The target was methylated-DNA--[protein]-cysteine S-methyltransferase from Armatimonadota.

Target sequence: MDELWELVKKIPRGRVAAYGALGAALSRPVSGYLVGRMMANCPPDVPWWRVVDRHGKMVVAKRDPVAAETQRRRLENEKTEMADEDTVSPSAFIDPDLL

Starting antibody Fv, numbered sequentially along its heavy chain (HC) and light chain (LC): VH: QVQLQQSGAELVKPGASVKISCKASGYTFASYVMNWVKQRPGKGLEWIGQILPKEDIKNYNGKFKGKATLTADKSSSTAYMQFSSLTSEDSAVYFCARILVGFSHYLDYWGQGTTLTVSS VL: DIQMTQTTSSLSASLGDRVSISCRASQDIGKNLNWYQQKPDGTVKLLIHYADQLHSGVPSRFSGSGFGTDYSLTITNLEQEDIATYFCQQVQFTLFTFGAGTKLEIK

Structure prediction before any mutation:
């Protein structure tokens, strides 16, 4: 758990990482699905809004409009490159293995 | 310790307005989504809506749009729910309860409830 | 809109019993289900999230199970303090719909 939070904290402002890439970068690798499950317990000081799916989509949008709007606004404030209104640009992704 | 302290019981007439408060302590108020829940006697729980104080982002159950207004005051760590045009159907216990904004979707701390009675 | 059904509105059991409370969703909610306890004095506490994840400080005699549309809360070694109403809640879809509740009484 703590390793994941420290890894997410290293994602720079204006950049994002995919669930699967984060899972693969852990010392004991896990699936992107399991990363998503672990993020449900994310501490408040972790920049959770910098985590998106591999297509740049904000997964929370399907069930939590407040979380989705929060994520969108925080990414916008960080000047994250967007491919469209709801999709983060491939150019904004970082490889967590390089953090 | 995390606490959500709600304002006291209200007895009001039909057509009036009321504002219920929920004062938070023991955590970073602005980073949690405050939720409001209605419980009528002998009935289940009904989600009213939520507010994230940091960004002032709100979402309402459509049933309560135009009836309930959610606000928050970050400086006093207090969330508010205001009702207008009250009817006897609004008589209920109202709870505030928090969710950490993001991927968490469980109400881990609840206020003690505020009883609202709308009586002619 | 999604409906959450707790078909048993009231349940009686004896101290030391094992009881189970059912909750059914009108569609698949992917284990995105919480359980809450409301004591007779009206106080509400979270017991379980994600169908089977025990919340911190909740006694281990409480457990949850289920997937898809069918879920249950199980209490073993029933104690006097377990007199309460138990609510399920789905959090897969917006509105975060609650069940109508199951009141547990001890004979």
């Amino acid at each position: 758990m703590d390793e994941l939070w420290e890894l997410v904290k290293k994602i720079p402002r204006g950049r994002v990482a995919a669930y699967g890439a984060l899972g693969a970068a852990l010392s004991r690798p896990v699936s992107g699905y399991l990363v998503g499950r672990m993020m449900a317990n994310c501490p408040p000081d972790v920049p959770w809004w910098r985590v998106v799916d591999r297509h740049g989509k904000m997964v929370v949008a399907k069930r939590d409009p407040v979380a989705a709007e929060t994520q969108r606004r925080r990414l916008e404030n960080e000047k994250t490159e967007m491919a469209d209104e709801d999709t983060v640009s491939p150019s904004a992704f970082i490889d967590p293995d390089l953090l | 310790q995390v606490q959500l302290q709600q304002s006291g019981a209200e007895l009001v007439k039909p057509g009036a307005s009321v504002k219920i408060s929920c004062k938070a302590s023991g955590y970073t108020f602005a980073s949690y989504v405050m939720n409001w829940v209605k419980q009528r006697p002998g009935k289940g729980l009904e989600w009213i809506g939520q507010i994230l104080p940091k960004e002032d982002i709100k979402n309402y159950n459509g049933k309560f749009k135009g009836k309930a207004t959610l606000t928050a005051d970050k400086s006093s760590s207090t969330a508010y729910m205001q009702f207008s045009s009250l009817t006897s159907e609004d008589s209920a216990v109202y709870f505030c309860a928090r969710i950490l904004v993001g991927f968490s979707h469980y109400l881990d701390y609840w206020g003690q409830g505020t009883t609202l009675t709308v009586s002619s | 809109d999604i409906q959450m059904t707790q078909t048993t509105s009231s349940l009686s059991a004896s101290l030391g019993d094992r009881v189970s409370i059912s909750c059914r969703a009108s569609q698949d909610i992917g284990k995105n289900l919480n359980w809450y306890q409301q004591k007779p004095d009206g106080t509400v506490k979270l017991l379980i999230h994600y169908a089977d994840q025990l919340h911190s400080g909740v006694p281990s005699r409480f457990s949850g199970s289920g997937f898809g549309t069918d879920y249950s809360l199980t209490i073993t070694n029933l104690e006097q303090e377990d007199i309460a109403t138990y609510f399920c809640q789905q959090v897969q879809f917006t509105l975060f719909t609650f069940g109508a509740g199951t009141k547990l009484e001890i004979k």

Every structure and binding outcome described here was computed, and none was measured.

The first candidate changed the binder by HC L52Y, in CDR-H2, where leucine lay against the target's helical residues V66 and T70. What followed for predicted binding was a large impairment. The complex could no longer be modelled with confidence, perhaps because an aromatic ring was too bulky for this spot.

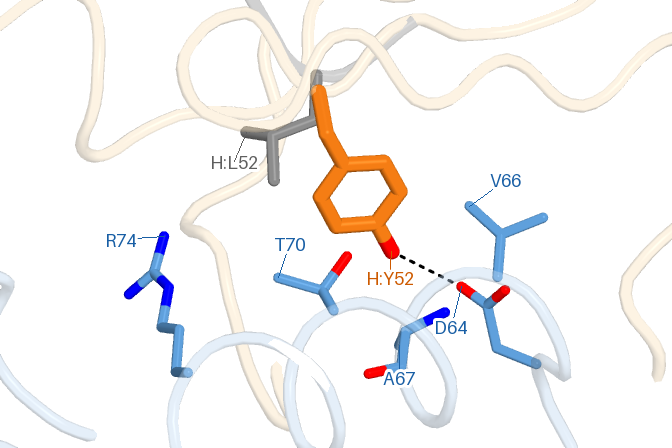
HC L52Y, with the old side chain in gray, the new one in orange and target D64, V66, A67, T70 and R74 in blue. Here and below, any dashes link polar atoms that lie close in one sampled model; the discussion ignores those that don't recur across predictions.

HC E55Y/H105L altered two polar contacts. HC E55 had formed a salt bridge with target R74 and a backbone hydrogen bond to R73, while HC H105, in CDR-H3, had touched and hydrogen-bonded to target D64. Predicted binding of this mutant was greatly diminished, and no reliable pose emerged. Tyrosine lacks the charge and leucine the polar atoms for those side-chain bonds, so either replacement could have been responsible.

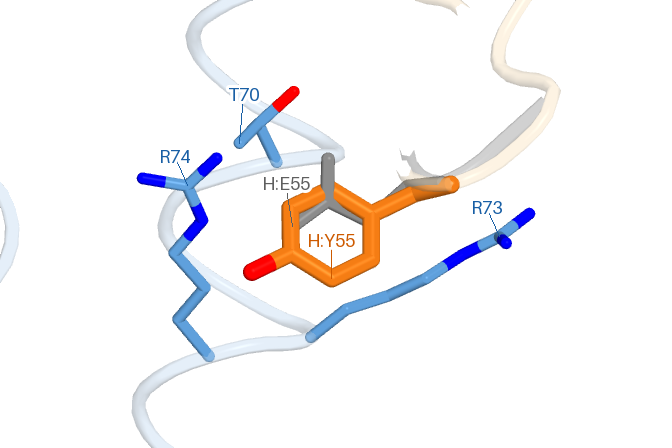
HC E55Y near target T70, R73 and R74, with the variant laid onto the earlier design's pose.

HC V101L/LC F96G involved a CDR-H3 valine resting on target W48 and T70 and a CDR-L3 phenylalanine that grazed target R63. If this pair went ahead, the prediction was that the working design would remain the better binder. Leucine kept the valine's partners and added target A67, but glycine made no steady contact, and HC H105 lost its hydrogen bond to target D64. Removing the ring may have left that region unsupported, although neither replacement was tested alone.

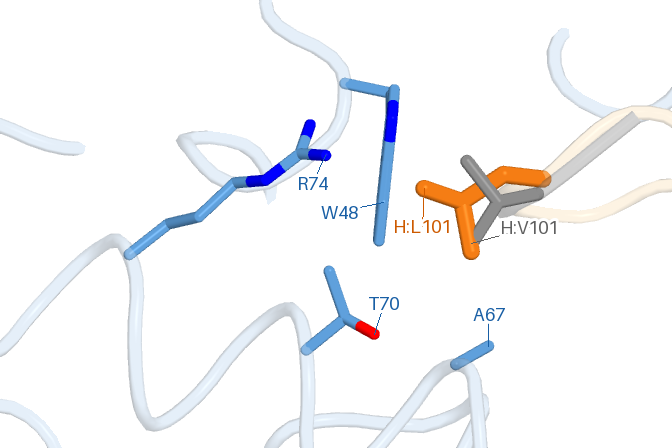
HC V101L beside target W48, A67, T70 and R74.

LC F93K replaced another CDR-L3 phenylalanine that only brushed target R63. In this binder, the replacement sharply reduced predicted binding. Lysine was equally marginal as a contact, but the pose shifted, breaking the hydrogen bonds from HC Y106 to target N41 and from LC Y50 to target Y33. A positive charge near the arginine, or the loss of a ring that supported the loop, may have caused the movement.

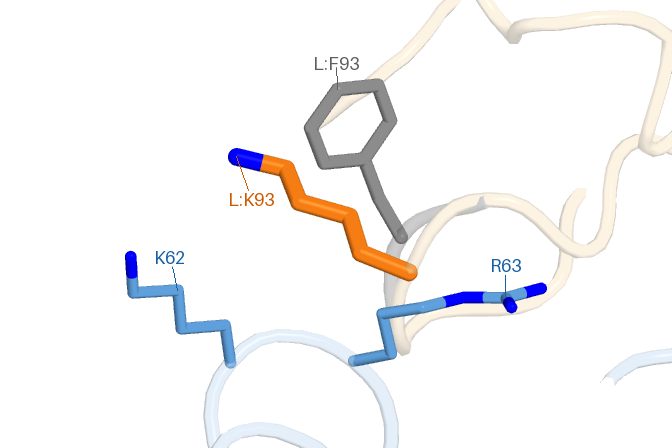
LC F93K near target K62 and R63, with the old binder laid onto the new pose.

LC F96W exchanged the phenylalanine at the edge of target R63 for tryptophan. If it were made, the models suggested, binding would probably be improved. Tryptophan packed against target D64 and hydrogen-bonded to the backbone of R63, while LC T94 gained a backbone-to-backbone hydrogen bond with target K62. The indole likely suited the site because it combines a broad surface with an NH donor, which phenylalanine lacks. This candidate became the working design.

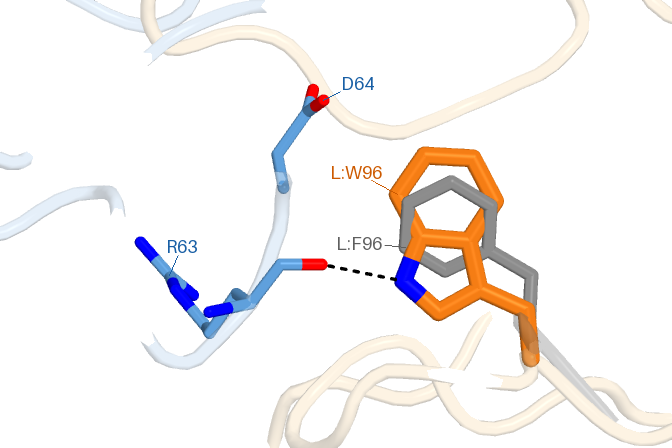
LC F96W beside target R63 and D64.

The binder was next changed by HC H105Y, at the histidine that lay against target R63 and D64 and hydrogen-bonded to D64. The predicted consequence was impaired binding. Tyrosine kept the packing but not the hydrogen bond, and the backbone bond between LC T94 and target K62 also disappeared. Histidine apparently held a donor at the right distance from the aspartate, which a longer side chain could not reproduce.

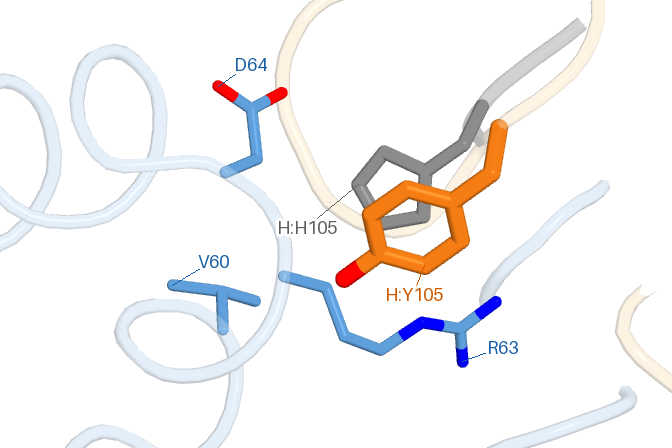
HC H105Y with target V60, R63 and D64.

LC V91D/Q92Y replaced neighbouring CDR-L3 residues, both in slight contact with target R63 and the glutamine also with K62. Modelled binding of the mutant was severely diminished, and it had no dependable pose. An acid near an arginine might seem favorable, but burying a charge or crowding the loop could have outweighed any attraction. The two effects could not be separated.

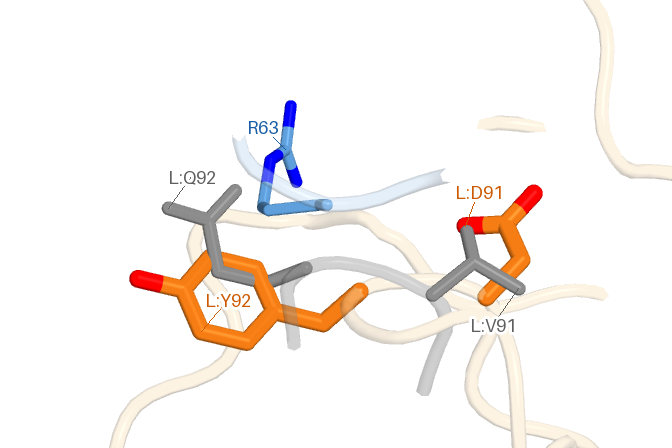
LC V91D/Q92Y near target R63.

LC G30D/N32Y lay in CDR-L1, where the glycine had no stable target contact and the asparagine hydrogen-bonded to target R63. With this pair, the working design was predicted to be outperformed. Tyrosine retained a hydrogen bond to R63 and also packed against it, LC Q92 gained a hydrogen bond to the same arginine, and the aspartate just reached target Y33. An aromatic ring is a good partner for arginine, though the added negative charge may also have helped on this basic surface. Both replacements were carried forward.

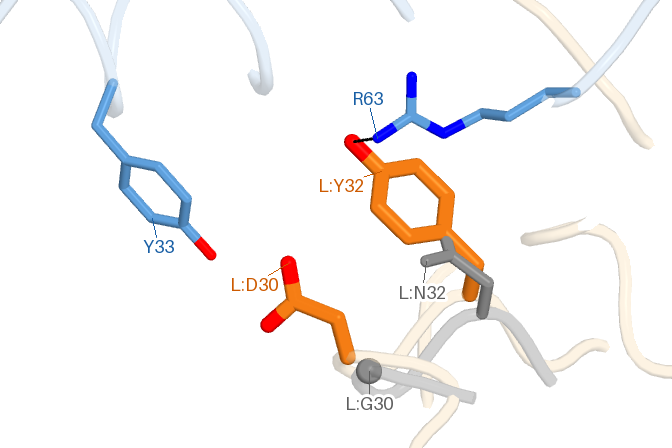
LC G30D/N32Y with target Y33 and R63.

HC G102S added a side chain where CDR-H3 passed lightly over target W48, V60, D64 and A67. In this binder, it greatly reduced computed binding. Serine packed against W48, but HC Y106 lost its hydrogen bond to target N41. The loop probably depended on glycine's small size or its unusual backbone freedom.

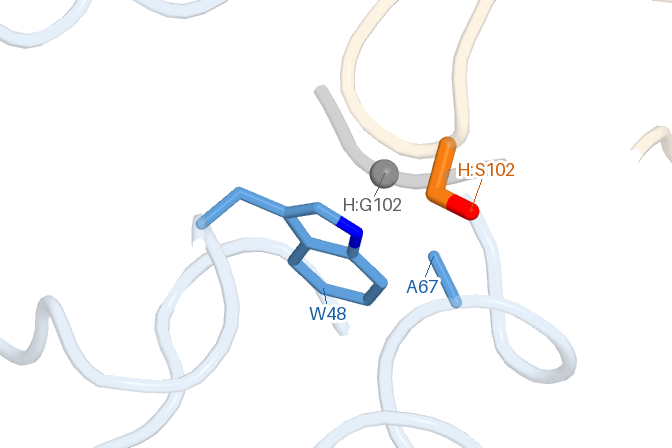
HC G102S beside target W48 and A67.

LC Y32D/Q92W replaced two residues that hydrogen-bonded to target R63, the tyrosine also packing against it. If they were exchanged, predicted binding would be badly compromised. Aspartate formed salt bridges with target R37 and R63, and hydrogen bonds appeared from LC D30 to target Y33 and from LC Y50 to target R37. Tryptophan, however, only skimmed target K62 and R63, and the bond from HC Y106 to target N41 was lost. The new polar contacts seemingly could not repay what the pair had removed.

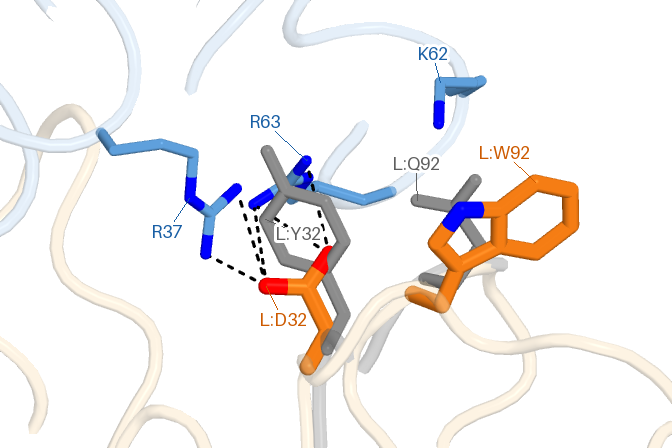
LC Y32D/Q92W with target R37, K62 and R63.

Another candidate changed the binder by HC V33I/L52V, at a CDR-H1 valine touching target V66 and a leucine that now rested on target T70. An impairment of predicted binding followed. Both new side chains packed on V66, HC N59 moved from target P65 to V66, and HC H105 lost its packing and hydrogen bond with target D64. Even these conservative replacements may have changed how the target's helix was seated.

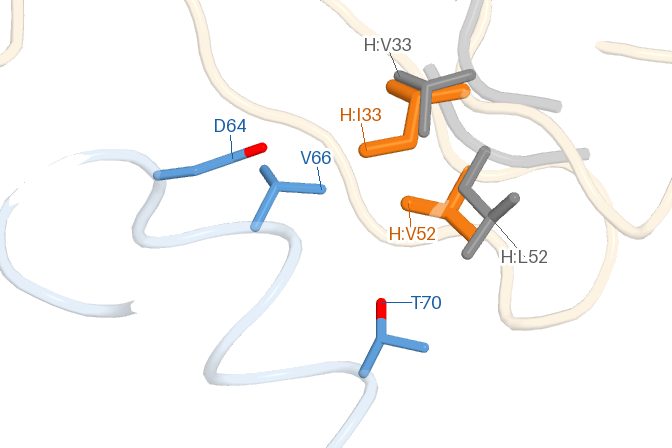
HC V33I/L52V near target D64, V66 and T70.

HC I57V shortened a CDR-H2 side chain lying along target V66, E69, T70 and R73. Predicted binding of the mutant was essentially preserved. Valine kept all of these partners except T70, suggesting that the extra carbon contributed little. The working design retained isoleucine.

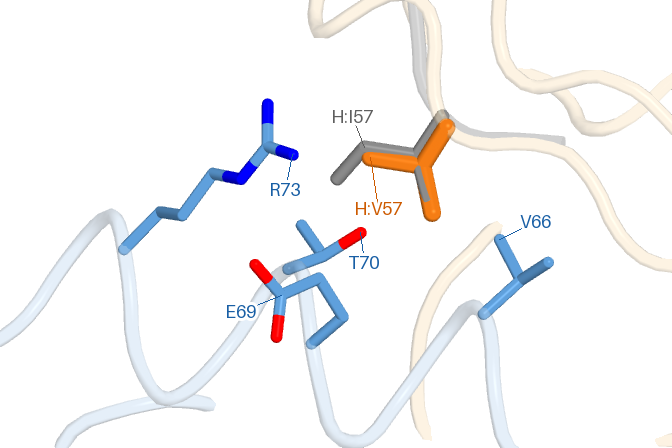
HC I57V against target V66, E69, T70 and R73.

LC W96E replaced the tryptophan that packed on target D64 and bonded to the R63 backbone. If it went ahead, the working design was expected to be by far the better binder. The candidate could not be placed confidently on the target. Glutamate offers neither the ring nor the donor, and its charge would probably be repelled by D64.

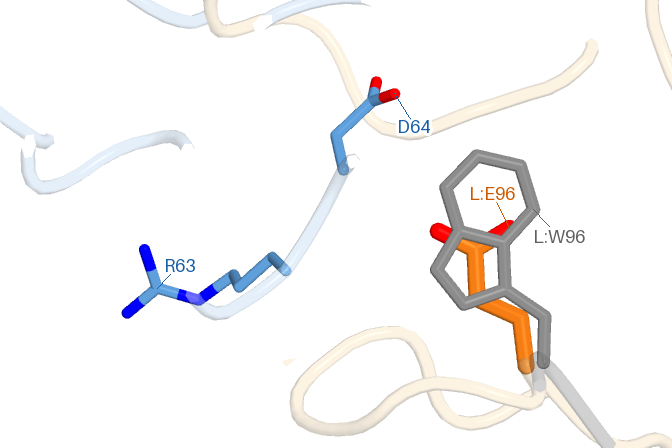
LC W96E near target R63 and D64.

HC L100F enlarged a CDR-H3 residue that touched P44 in a target loop. In this binder, the replacement reduced predicted binding. Phenylalanine packed against both P44 and target W48, and the backbone of HC V101 gained a hydrogen bond to W48. These added contacts did not explain the decline.

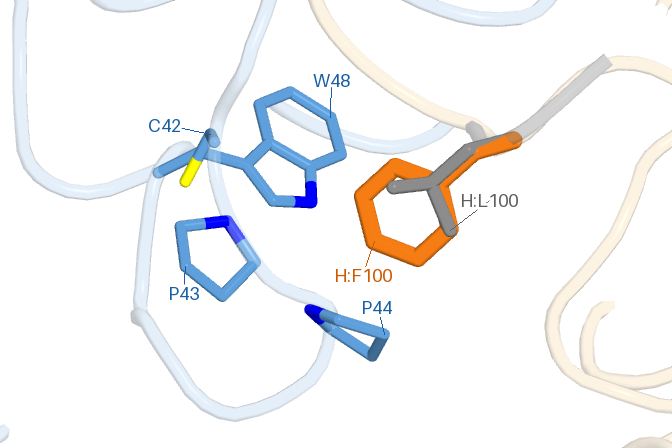
HC L100F with target C42, P43, P44 and W48.

LC Q92K replaced the glutamine that hydrogen-bonded to target R63. If it were made, modelled binding would probably be heavily compromised. Lysine made only glancing contact with target K62 and R63, although HC Y106 gained a hydrogen bond to the backbone of target A40. Lysine cannot accept a hydrogen bond from arginine and brings a like charge. Together with the paired tyrosine and tryptophan replacements here, this suggested that glutamine's compact, neutral amide fitted best.

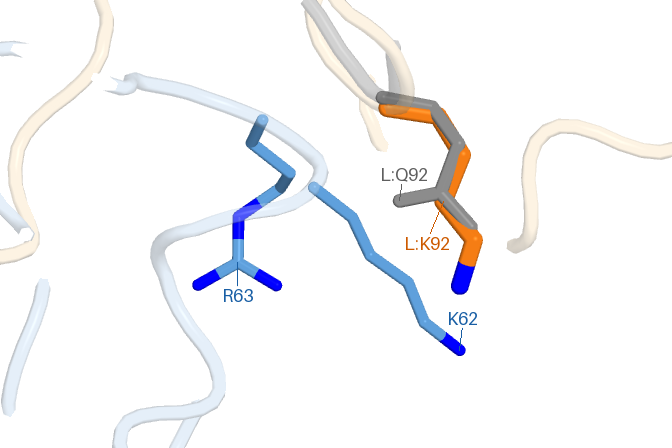
LC Q92K beside target K62 and R63.

The binder was then changed by HC V101G/G102K. The valine had packed on target W48 and T70, and the glycine had skirted target W48, V60, D64 and A67. The predicted result was a large impairment, with no trustworthy pose. The pair removed a hydrophobic contact and put a long, charged side chain where even serine had been poorly tolerated, and either could have disrupted the loop.

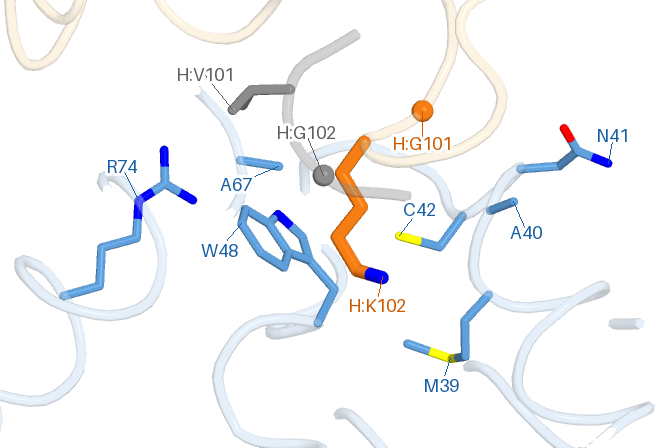
HC V101G/G102K with target M39, A40, N41, C42, W48, A67 and R74.

HC I99Q replaced a residue at the base of CDR-H3 that had no consistent target contact. Predicted binding of this mutant was enhanced. Glutamine hydrogen-bonded to target D64, and HC S31 came to rest on target P44. Packing was lost between HC V33 and target V66, HC L100 and target P44, and HC V101 and target T70. Giving the aspartate another polar partner likely outweighed those losses, and the replacement was kept.

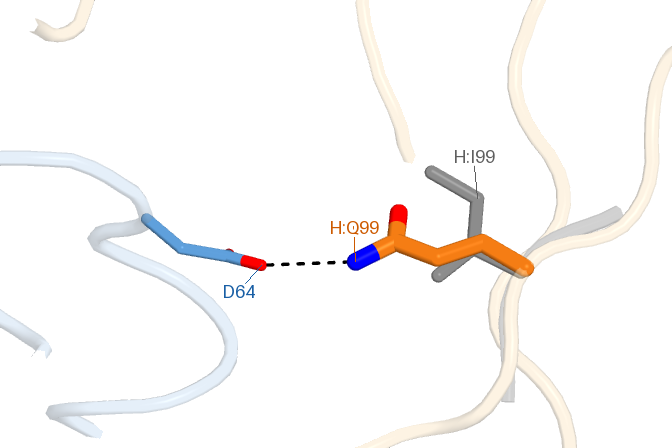
HC I99Q beside target D64.

The best design overall carried HC I99Q and LC G30D/N32Y/F96W. It had a confidently modelled interface and was predicted to bind far better than the starting antibody.

Final sequence: VH: QVQLQQSGAELVKPGASVKISCKASGYTFASYVMNWVKQRPGKGLEWIGQILPKEDIKNYNGKFKGKATLTADKSSSTAYMQFSSLTSEDSAVYFCARQLVGFSHYLDYWGQGTTLTVSS VL: DIQMTQTTSSLSASLGDRVSISCRASQDIDKYLNWYQQKPDGTVKLLIHYADQLHSGVPSRFSGSGFGTDYSLTITNLEQEDIATYFCQQVQFTLWTFGAGTKLEIK

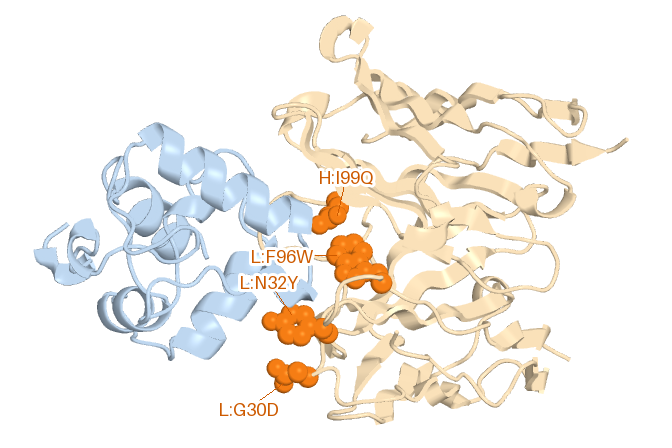
The whole final complex, with the target in pale blue, the binder in pale orange and the side chains that differ from the start as orange spheres.

The predictions favored a binder that surrounded target R63 and D64 with well-placed, largely neutral partners. R63 was served by an aromatic ring at LC 32, an amide at LC 92 and a tryptophan at LC 96 that bonded to its backbone. D64 lay against that tryptophan and took hydrogen bonds from HC Q99 and HC H105.

Around this centre, the favored design kept aliphatic residues at HC 52 and HC 57 against the target's helix, with isoleucine or valine serving at HC 57, and an acid at HC 55 facing target R74. HC V101 covered target P44 and W48, while HC F103 packed on target Y19, M39, W48 and V60. HC S104, HC Y106 and LC Y50 bonded to target A40, N41 and Y33, respectively, although these three binder positions and HC F103 were never varied.

The models disfavored lysine at LC 92 or LC 93, an acid at LC 96, aromatic rings at HC 52 or HC 100, tyrosine at HC 105, and replacing the glycine at HC 102. Extra contacts alone did not ensure better predicted binding, and every candidate seen to lose the hydrogen bond from HC H105 to target D64, or from HC Y106 to target N41, fared worse.